The target is segregation and condensation protein B from an Oscillospiraceae bacterium.

Target sequence: MKEPERTAIIEALLFALAEPIEAEKISEVVGCEVGEAVSAIEKLKTKLERENRGIRILKLAGRYQMSTADEFKEYVEKALDNRRNTPLSQAALEVLSIIAYNQPVSRSFIDRIRGVDSSSSVSNLLSKDLITEAGRLDLPGRPVSFKTTDTFLRCFGLSDLTQLPPVHQENLEFSDASSTEGGEETV

Starting minibinder sequence: MDPRELLAEMRELMREFKRRHRGNPEARRAMFALIFEGDALYLRYREEGEPSEEAKERFARRMREIRER

A model of the two together, with the target as the first chain:
């Protein structure tokens, strides 16, 4: 396979997938060496930047993703149904509320409370910078935990997390975040 | 009311609420707290059986208060 053909195939893959993918996976799909895939991706990335194209390739922790150029963000947002002004999905709001009141929490904790897989909602909230990873929990498997961000505080008009409305739930053993409401430790 | 029905009603309220209170931070925060309380109530139902009538009525009252805003 010649390099120009390889680059075109990779461009099509990055466009179609619309999410981060590792160079190893790209090389497997294309049928080339990993180094050849990386070379082609980096050439394409540089070309898009040099030509000031409306699309770019981002490199995030060894993975590649095609995206719109940041300098055109306001135009793209205007043309779309502006998801930033559209309320979060029902699932995303449920996940976000669980994290906000119980952070730091793992994905499995969220899934347990909701009774369904929350992976897409967690990914969505991460992409919106409403939550972020908060280290690993001291539990079997050392799972990654999540917490809310400053972006979350701004979106909800909060100066800090203590301004979240109080909740009444009989089952406070979900969290050690307690004040007087964390009564399971004291009662 | 059945906790599954209460949760379904909350989710319907969430859909209605998104449009009506977009510019009202206090109302959004109240809805946000309700959402967590609903999920917690449903978790208890799934794991421990029927929640107390007081817990269900408190949640239903919170929904009515938010719906009337």
């Amino acid at each position: 396979m010649k390099e120009p053909e390889r680059t075109a195939i990779i461009e099509a893959l990055l466009f179609a997938l619309a999410e981060p993918i590792e160079a190893e996976k790209i090389s497997e799909v294309v049928g080339c060496e990993v180094g050849e895939a990386v070379s082609a991706i980096e050439k394409l990335k540089t070309k898009l930047e040099r030509e000031n194209r409306g699309i770019r390739i981002l490199k995030l922790a060894g993975r590649y993703q095609m995206s719109t150029a940041d300098e055109f963000k306001e135009y793209v947002e205007k043309a779309l149904d502006n998801r930033r002004n559209t309320p979060l999905s029902q699932a995303a709001l449920e996940v976000l509320s669980i994290i906000a009141y119980n952070q730091p929490v793992s994905r499995s904790f969220i899934d347990r409370i909701r009774g369904v897989d929350s992976s897409s909602s967690v990914s969505n909230l991460l992409s919106k910078d409403l939550i972020t990873e908060a280290g690993r929990l001291d539990l079997p498997g050392r799972p990654v935990s999540f917490k809310t961000t400053d972006t979350f505080l701004r979106c909800f008009g909060l100066s800090d997390l203590t301004q979240l409305p109080p909740v009444h739930q009989e089952n406070l053993e979900f969290s050690d975040a307690s004040s007087t409401e964390g009564g399971e430790e004291t009662v | 009311m059945d906790p599954r029905e209460l949760l379904a009603e909350m989710r319907e309220l969430m859909r209605e609420f998104k449009r009506r209170h977009r510019g009202n931070p206090e109302a959004r925060r109240a809805m946000f707290a309700l959402i967590f309380e609903g999920d917690a109530l449903y978790l208890r139902y799934r794991e421990e059986g029927e929640p107390s009538e007081e817990a269900k009525e408190r949640f239903a009252r919170r929904m009515r208060e938010i719906r009337e805003r």

Every structure and every binding outcome described here comes from a structure prediction model; none has been measured in a laboratory.

Trial 1: Arg15, Ala40, Glu47 and Arg58

Problem: I am working through a panel of designs and would value your view. Do four mutations together, histidine in place of Arg15 on the binder's first helix, tyrosine in place of Ala40 and tryptophan in place of Glu47 on its second, and histidine in place of Arg58 on its third, make the binder stick better to the target?

Solution: No, they are predicted to make binding much worse, and the starting design remains the working design. There, binder Arg15 hydrogen-bonds to target Gln90, Glu47 forms a salt bridge with target Arg112, and Arg58 pairs with target Glu170 while also contacting His168. Ala40 only grazes Phe174. The model cannot place the variant reliably, so its new contacts are unknown. A likely factor is lost charge pairing, since tryptophan cannot replace glutamate's negative charge opposite Arg112, but the four mutations are not separated.

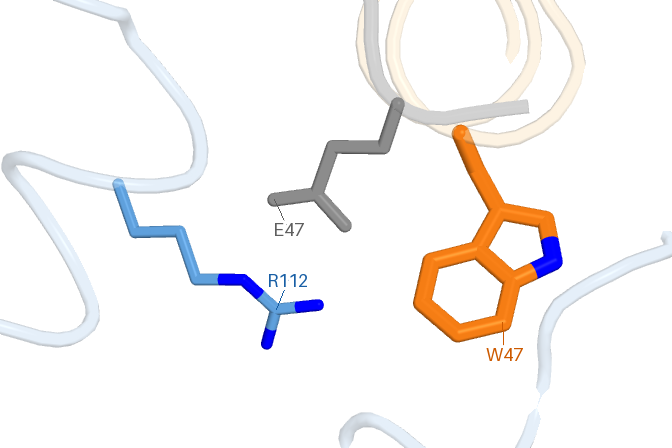
Tryptophan in place of binder Glu47, laid onto the earlier design's pose near target Arg112, with the old side chain in gray, the new one in orange and the target's residues in blue. The close-ups each come from a single predicted structure, whose polar contacts are dashed; a bond that most other predictions lack is treated as absent in the text.

Trial 2: Arg29, Arg44 and Ala55

Problem: After leucine replaces Arg29 and serine replaces Arg44, both on the second helix, and threonine replaces Ala55 on the third, how well does this binder bind?

Solution: Probably much less well than before, by the model's estimate, so the working design is unchanged. Its Arg29 hydrogen-bonds to the backbone of target Phe156 and Gly157 and lies against Leu158 and Pro165. Arg44 rests on target Asn171, and Ala55 has only a slight contact with Glu170. No dependable pose emerges for the variant. Leucine can still offer a greasy surface but cannot make arginine's side-chain hydrogen bonds, which may account for part of the loss.

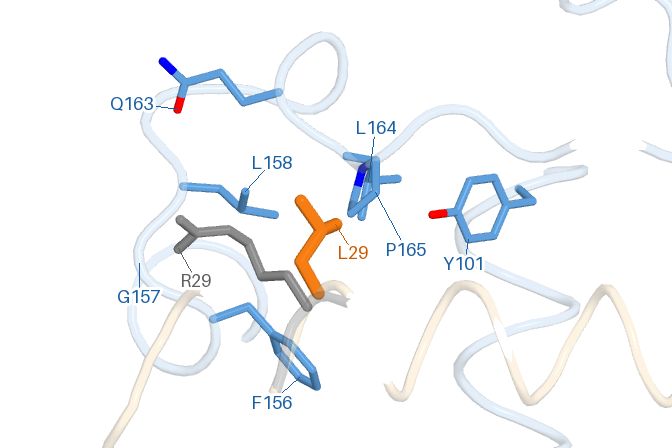
Leucine in place of binder Arg29, laid onto the earlier design's pose, with target Phe156, Gly157, Leu158 and Pro165 among the residues drawn.

Trial 3: Phe36

Problem: Verdict on tyrosine in place of Phe36, in the middle of the second helix?

Solution: Detrimental, according to the prediction, though not drastically so; phenylalanine stays. In the working design Phe36 sits among target Ser97, Ile98, Tyr101, Asn102 and Val167. Tyrosine keeps most of this company, adds Leu172 and hydrogen-bonds to Asn102. Elsewhere, binder Arg28 gains contact with Phe156, while Leu43 loses contact with Arg112. This list looks no poorer than the old one, so the contacts do not really explain the decline.

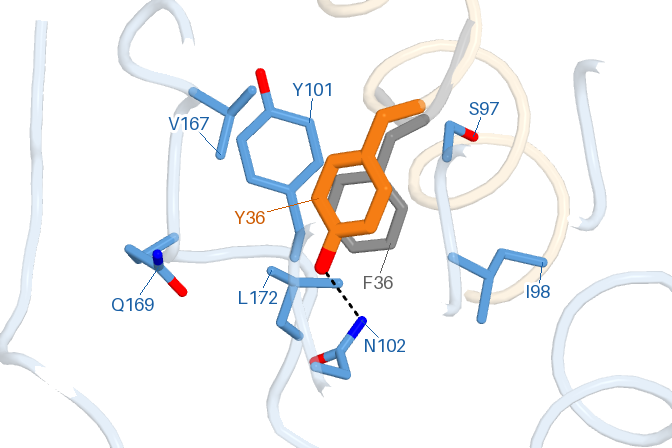
Tyrosine in place of binder Phe36, with target Ser97, Ile98, Tyr101, Asn102, Val167 and Leu172 among the residues drawn.

Trial 4: Lys18

Problem: True or false: the variant with alanine in place of Lys18, on the first helix, would outperform the working design in binding the target.

Solution: False; it is predicted to underperform by a wide margin, and lysine is retained. Lys18 reaches the target's loop and hydrogen-bonds to the backbone of Leu88. The model finds no trustworthy arrangement for the alanine variant. Because this mutation is tested alone, the predicted loss belongs to position 18. The probable reason is simple: alanine's short, nonpolar side chain cannot form that hydrogen bond.

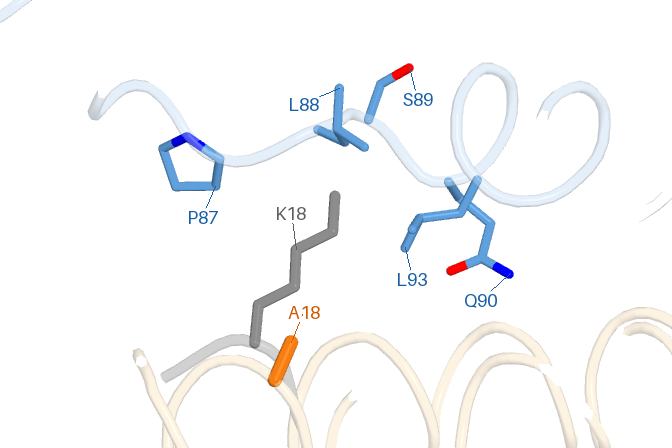
Alanine in place of binder Lys18, with target Pro87, Leu88, Ser89, Gln90 and Leu93 drawn.

Trial 5: Arg11, Arg29 and Phe36

Problem: Is binding to the target preserved, improved or reduced following alanine in place of Arg11 on the first helix, with phenylalanine in place of Arg29 and tyrosine in place of Phe36 on the second?

Solution: Reduced, and strongly, in the model's ranking; none of the three is kept. Arg11 forms a salt bridge with target Glu94 and lies on Gln90. Arg29 holds the backbone of Phe156 and Gly157, and Phe36 fills the region around Tyr101. The variant's own contacts cannot be read with confidence. Tyrosine at 36 alone costs less in trial 3, so the larger drop plausibly involves the two lost arginine charges, though their shares remain unknown.

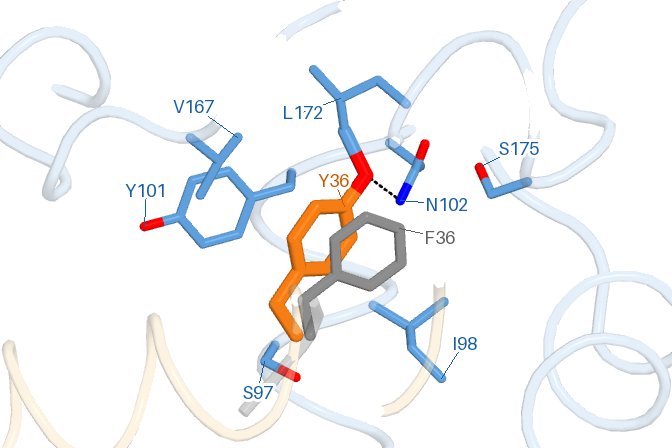
Tyrosine in place of binder Phe36 in the triple variant, with target Ser97, Ile98, Tyr101, Asn102 and Val167 among the residues drawn.

Trial 6: Arg11, Ile35 and Ser52

Problem: Are methionine in place of Arg11 on the first helix, proline in place of Ile35 on the second and asparagine in place of Ser52 in a loop harmful or helpful together?

Solution: Harmful, apparently, and severely so in the prediction; the working design stands. Arg11 pairs with target Glu94, Ile35 lies against Leu93 and Glu94, and Ser52 has just a faint contact with Glu170. The variant has no settled predicted position on the target. Proline is well known to disrupt helices, so its place within the second helix is a reasonable suspect, but the trial does not isolate it from the loss of Arg11's charge.

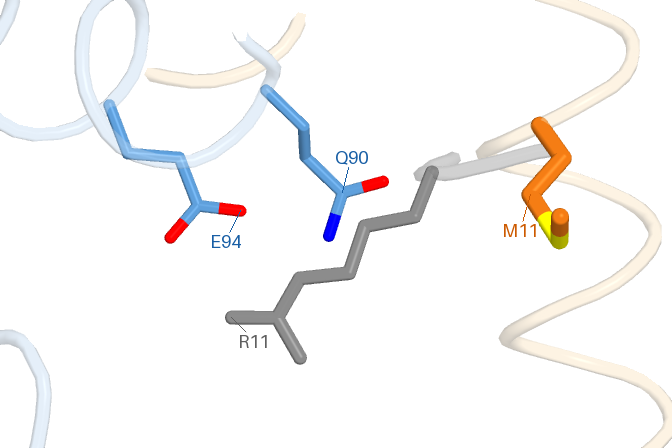
Methionine in place of binder Arg11, laid onto the earlier design's pose beside target Gln90 and Glu94.

Trial 7: Arg28, Phe32 and Asp39

Problem: Here is another from the panel: do methionine in place of Arg28, leucine in place of Phe32 and leucine in place of Asp39, all on the second helix, make the binder stick better to the target?

Solution: Yes, the model predicts much better binding, and all three are carried forward. Arg28 gives up its hydrogen bond to the backbone of Cys155, and Met28 contacts Phe156 instead. Leu32 touches fewer target residues than Phe32 did, keeping Leu96, Ser97, Phe152 and Phe156. Asp39 had sat near target Glu94, negative beside negative; Leu39 contacts Glu94 and Ile98. Relief of that repulsion is a plausible contributor, but the three mutations share the credit.

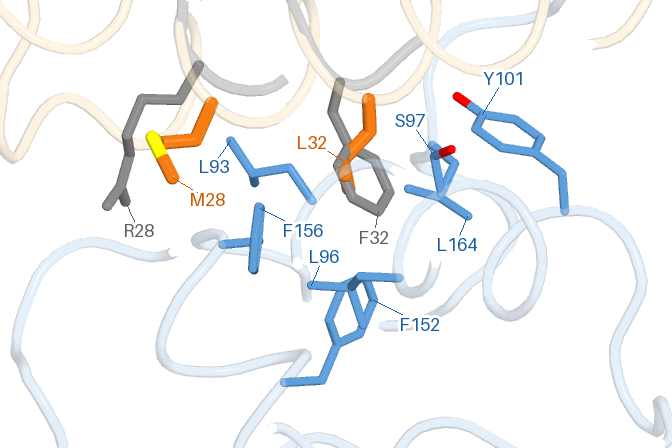
Leucine in place of binder Phe32 and methionine in place of Arg28, with target Leu96, Ser97, Phe152 and Phe156 among the residues drawn.

Trial 8: Glu48

Problem: After lysine replaces Glu48, toward the end of the second helix, how well does this binder bind?

Solution: Probably better than before, the model suggests, and Lys48 joins the working design. Glu48 makes only marginal contact with target Leu172, whereas Lys48 lies firmly against it. Binder Met14 also regains contact with Gln90. The mutation is tested alone, so the predicted gain is its own. Charge offers a likely reason: the neighboring target surface includes the acidic residues Glu170 and Glu173, which should suit a positive side chain better than a negative one.

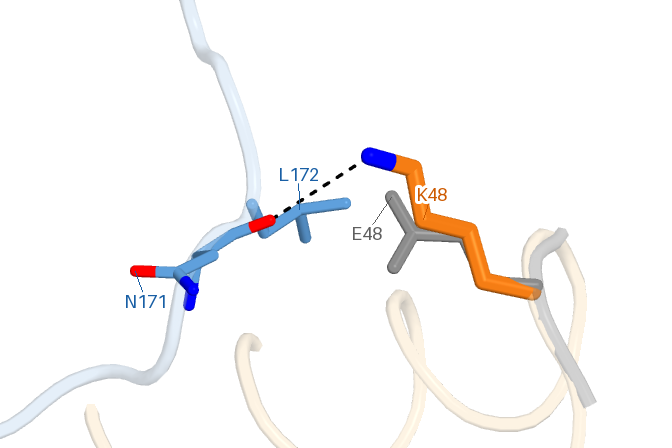
Lysine in place of binder Glu48, with target Asn171 and Leu172 drawn.

Trial 9: Met14

Problem: Verdict on asparagine in place of Met14, on the first helix?

Solution: Neutral: predicted binding is about the same, and methionine stays in the working design. Met14 touches target Gln90 and Leu93. Asn14 keeps Gln90, now with a hydrogen bond, but no longer contacts Leu93. A polar contact gained for a greasy one lost may roughly balance out, which suggests that this position tolerates either kind of side chain.

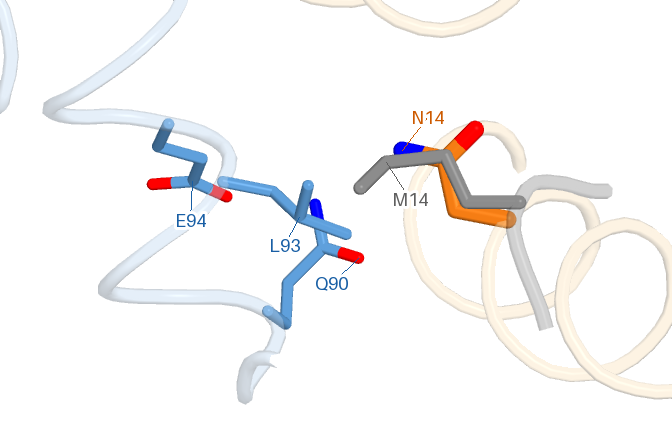
Asparagine in place of binder Met14, with target Gln90, Leu93 and Glu94 drawn.

Trial 10: Glu37

Problem: True or false: the variant with arginine in place of Glu37, on the second helix, would outperform the working design in binding the target.

Solution: False; it is expected to do far worse, so glutamate remains. Glu37 rests against target Val167 and His168 and hydrogen-bonds to the backbone of His168. With arginine, the model offers no reliable pose. This is a single mutation, so the predicted damage can be assigned to it. Reversing the charge probably removes the partner that the backbone of His168 needs.

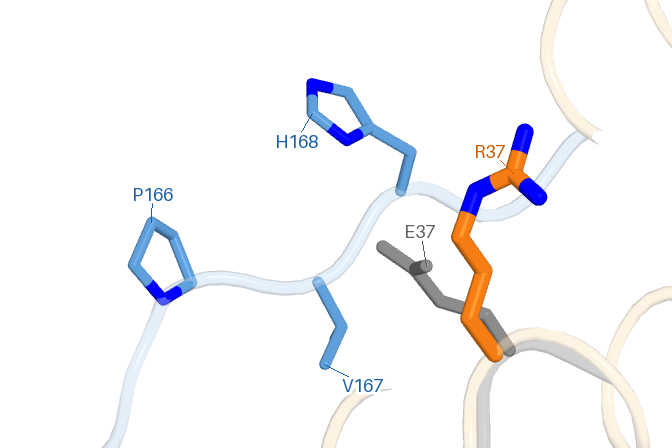
Arginine in place of binder Glu37, laid onto the earlier design's pose near target Pro166, Val167 and His168.

Trial 11: Ala33

Problem: Is binding to the target preserved, improved or reduced following isoleucine in place of Ala33, on the second helix?

Solution: Reduced, by a large predicted margin, and alanine is kept. Ala33 touches target Pro165; Ile33 touches Pro165 and Val167. Yet Glu37 loses both its contact with Val167 and its hydrogen bond to the backbone of His168, and Met14 loses Gln90. The bulkier isoleucine seems to gain its extra contact at the expense of Glu37's, a reminder that more greasy surface is not automatically better.

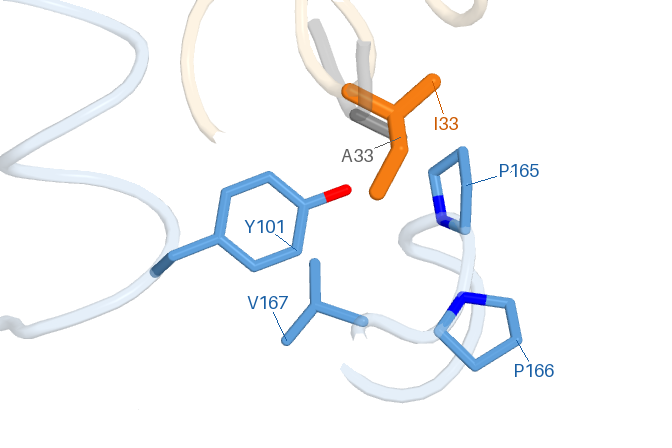
Isoleucine in place of binder Ala33, with target Tyr101, Pro165, Pro166 and Val167 drawn.

Trial 12: Ala33, Ile35, Phe36 and Leu43

Problem: Are methionine in place of Ala33, threonine in place of Ile35, tyrosine in place of Phe36 and alanine in place of Leu43, all on the second helix, harmful or helpful together?

Solution: Helpful, apparently: the model predicts better binding, and all four enter the working design. Met33 keeps Pro165, and Thr35 keeps Leu93, Glu94 and Ser97. Tyr36 hydrogen-bonds to target Asn102 and to the backbone of Asn171. Ala43 gives up Arg112 but retains Ile113 and Phe174. Glu37 also gains a hydrogen bond to Asn171. The added polar contacts may help, but no single mutation can claim the gain, especially as tyrosine at 36 alone fares worse in trial 3.

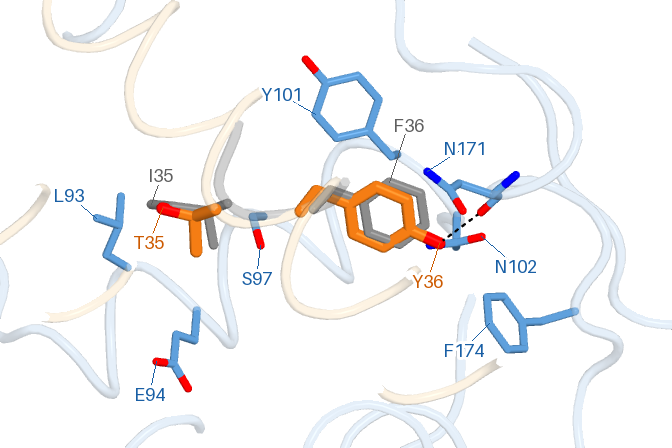
Tyrosine in place of binder Phe36 and threonine in place of Ile35, with target Leu93, Glu94, Tyr101, Asn102 and Asn171 among the residues drawn.

Trial 13: Arg29, Thr35, Ala40 and Glu47

Problem: Next on the panel: do glutamate in place of Arg29, alanine in place of Thr35, glycine in place of Ala40 and arginine in place of Glu47, all on the second helix, make the binder stick better to the target?

Solution: No, predicted binding becomes much worse, and the working design is untouched. Glu29 loses the hydrogen bonds to the backbone of Phe156 and Gly157. Ala35 and Gly40 keep only weak versions of earlier contacts. Arg47 now faces target Arg112, where Glu47 had formed a salt bridge. That swap of attraction for repulsion is a likely contributor, though the effects are not separated.

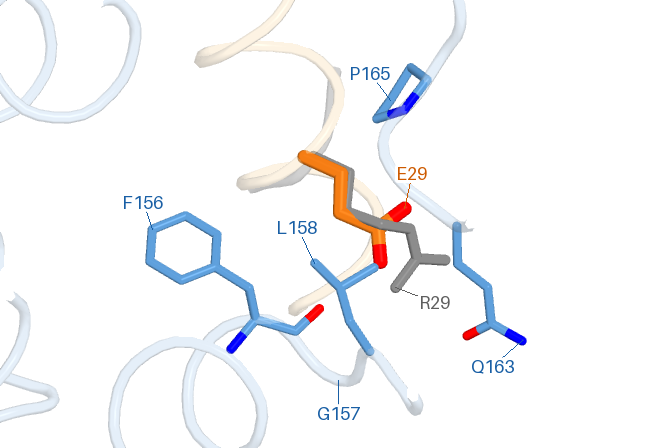
Glutamate in place of binder Arg29, with target Phe156, Gly157, Leu158, Gln163 and Pro165 drawn.

Trial 14: Arg29

Problem: After methionine replaces Arg29, on the second helix, how well does this binder bind?

Solution: Probably less well than before, by a clear but not extreme predicted margin; arginine stays. Met29 still touches target Phe156, Leu158 and Pro165, and adds Leu164. What disappears is the pair of hydrogen bonds to the backbone of Phe156 and Gly157. Tyr36 and Glu37 also lose hydrogen bonds to the backbone of Asn171 and His168. Since this mutation stands alone, it suggests that arginine's polar reach matters here beyond its greasy contacts.

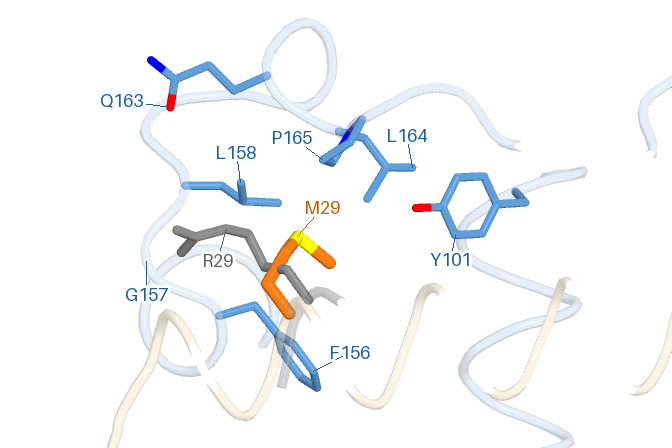
Methionine in place of binder Arg29, with target Phe156, Gly157, Leu158, Leu164 and Pro165 among the residues drawn.

Trial 15: Met14, Leu32 and Leu39

Problem: Verdict on alanine in place of Met14 on the first helix, with aspartate in place of Leu32 and valine in place of Leu39 on the second?

Solution: Detrimental, and heavily so in the prediction; all three are set aside. Met14 contacts target Leu93, Leu32 lies among Leu96, Ser97, Phe152 and Phe156, and Leu39 touches Glu94 and Ile98. The variant's position is too uncertain to read. Aspartate puts a charge into the mostly greasy surroundings of position 32, which is a probable cause, but the other two mutations cannot be cleared.

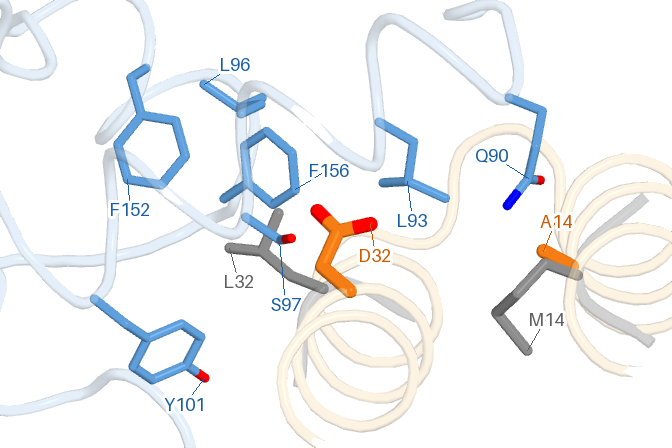
Aspartate in place of binder Leu32 and alanine in place of Met14, laid onto the earlier design's pose, with target Leu93, Leu96, Phe152 and Phe156 among the residues drawn.

Trial 16: Phe17, Arg22, Met28 and Thr35

Problem: True or false: the variant with valine in place of Phe17 on the first helix, proline in place of Arg22 in a loop, and arginine in place of Met28 and isoleucine in place of Thr35 on the second helix would outperform the working design in binding the target.

Solution: False; it is predicted to underperform, though not by the widest of margins, and nothing is carried forward. Phe17 has no stable target contact before or after, and Arg22 loses only a slight one with Pro87. Arg28 keeps Phe156 and hydrogen-bonds to the backbone of Cys155. Ile35 keeps all of Thr35's partners. The contacts therefore leave the decline unexplained.

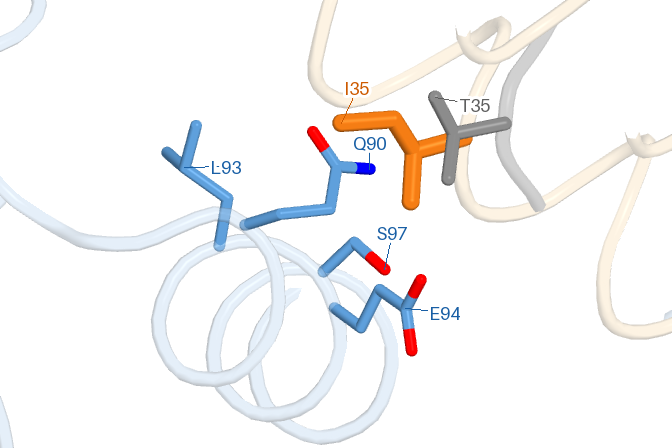
Isoleucine in place of binder Thr35, with target Gln90, Leu93, Glu94 and Ser97 drawn.

Trial 17: Met28, Ala40, Arg44 and Ala55

Problem: Is binding to the target preserved, improved or reduced following valine in place of Met28, glutamine in place of Ala40 and lysine in place of Arg44 on the second helix, with lysine in place of Ala55 on the third?

Solution: Reduced, with a large predicted loss, so the working design holds. Val28 still contacts target Phe156. Gln40 keeps Phe174 but loses Asn171. Arg44 had a salt bridge with Glu170 and a hydrogen bond to Asn171; Lys44 has neither, touching Glu173 and Phe174 instead. Lys55 makes only a glancing contact with Glu173. Arginine's lost polar links may matter, even though lysine carries the same charge, but the cause is not isolated.

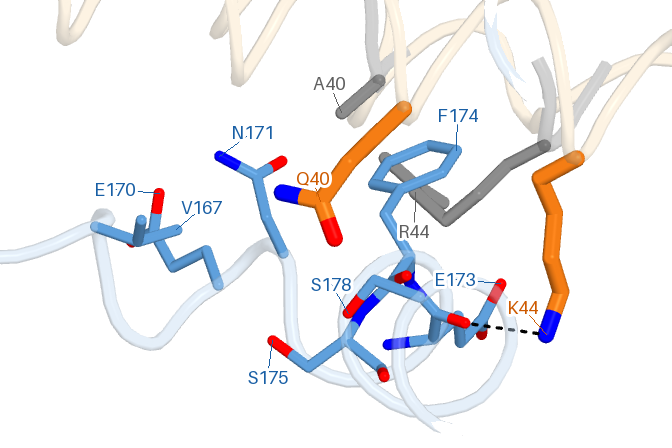
Lysine in place of binder Arg44 and glutamine in place of Ala40, with target Glu170, Asn171, Glu173 and Phe174 among the residues drawn.

Trial 18: Glu37, Ala43 and Arg44

Problem: Are aspartate in place of Glu37, threonine in place of Ala43 and glutamate in place of Arg44, all on the second helix, harmful or helpful together?

Solution: Harmful, apparently, with a large drop in predicted binding; none is adopted. Asp37 keeps its hydrogen bond to the backbone of His168 but loses the one to Asn171. Thr43 barely reaches Ile113 and no longer contacts Phe174. Glu44 has no lasting target contact, where Arg44 had paired with Glu170. Placing a negative side chain near that acidic residue is a likely part of the problem, but the trial cannot apportion blame.

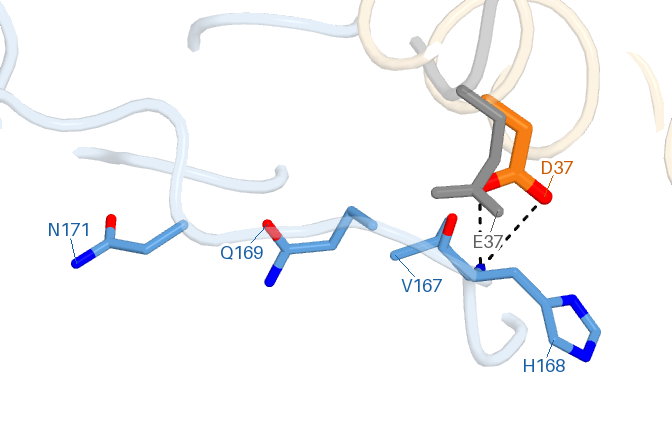
Aspartate in place of binder Glu37, with target Val167, His168, Gln169 and Asn171 drawn.

The overall best is the working design set in trial 12. It carries eight mutations from trials 7, 8 and 12, and is predicted to bind far better than the starting design.

Final binder sequence: MDPRELLAEMRELMREFKRRHRGNPEAMRAMLMLTYEGLALYARYREKGEPSEEAKERFARRMREIRER

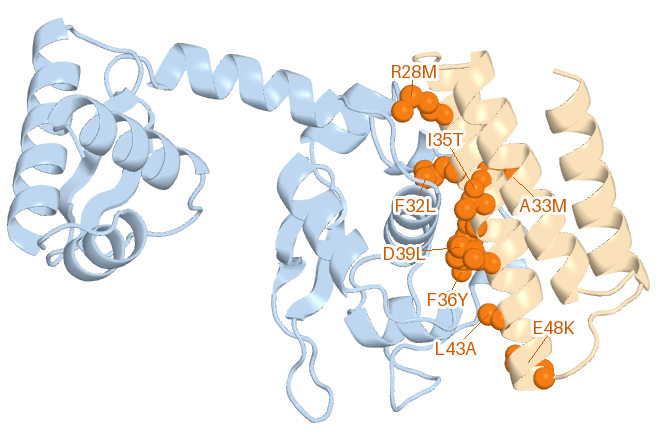
The whole final complex, with the target in pale blue, the binder in pale orange and the side chains that differ from the start shown as orange spheres.

What does this target want from a binder? The predictions favor a second helix that carries most of the interface, with polar anchors around a greasy center. The clearest evidence comes from mutations tested alone: Lys18 for the backbone of Leu88, Arg29 for the backbone of Phe156 and Gly157, and Glu37 for the backbone of His168. Lysine at 48 is also favored, near an acidic patch of the target.

Other lessons are more tentative because mutations came together. Every replacement of Arg11, Arg44 or Glu47 falls in a variant predicted to do much worse, consistent with their pairing to Glu94, Glu170 and Arg112. Leucine suits positions 32 and 39 in the best design, facing Phe152 and Phe156, and Glu94 and Ile98, respectively. Small residues appear to suit 40 and 43, though size alone is not enough, as the variants with glycine at 40 and threonine at 43 both fare badly.

Context matters too. Tyrosine at 36 is predicted to hurt alone in the starting design, yet it belongs to the best one. At 33, isoleucine is disfavored, while methionine appears in a successful group. Position 14 accepts methionine or asparagine about equally. The predictions advise against like charges facing each other, against giving up hydrogen bonds to the target's backbone for greasy contact alone, and against adding bulk that disturbs a neighboring anchor.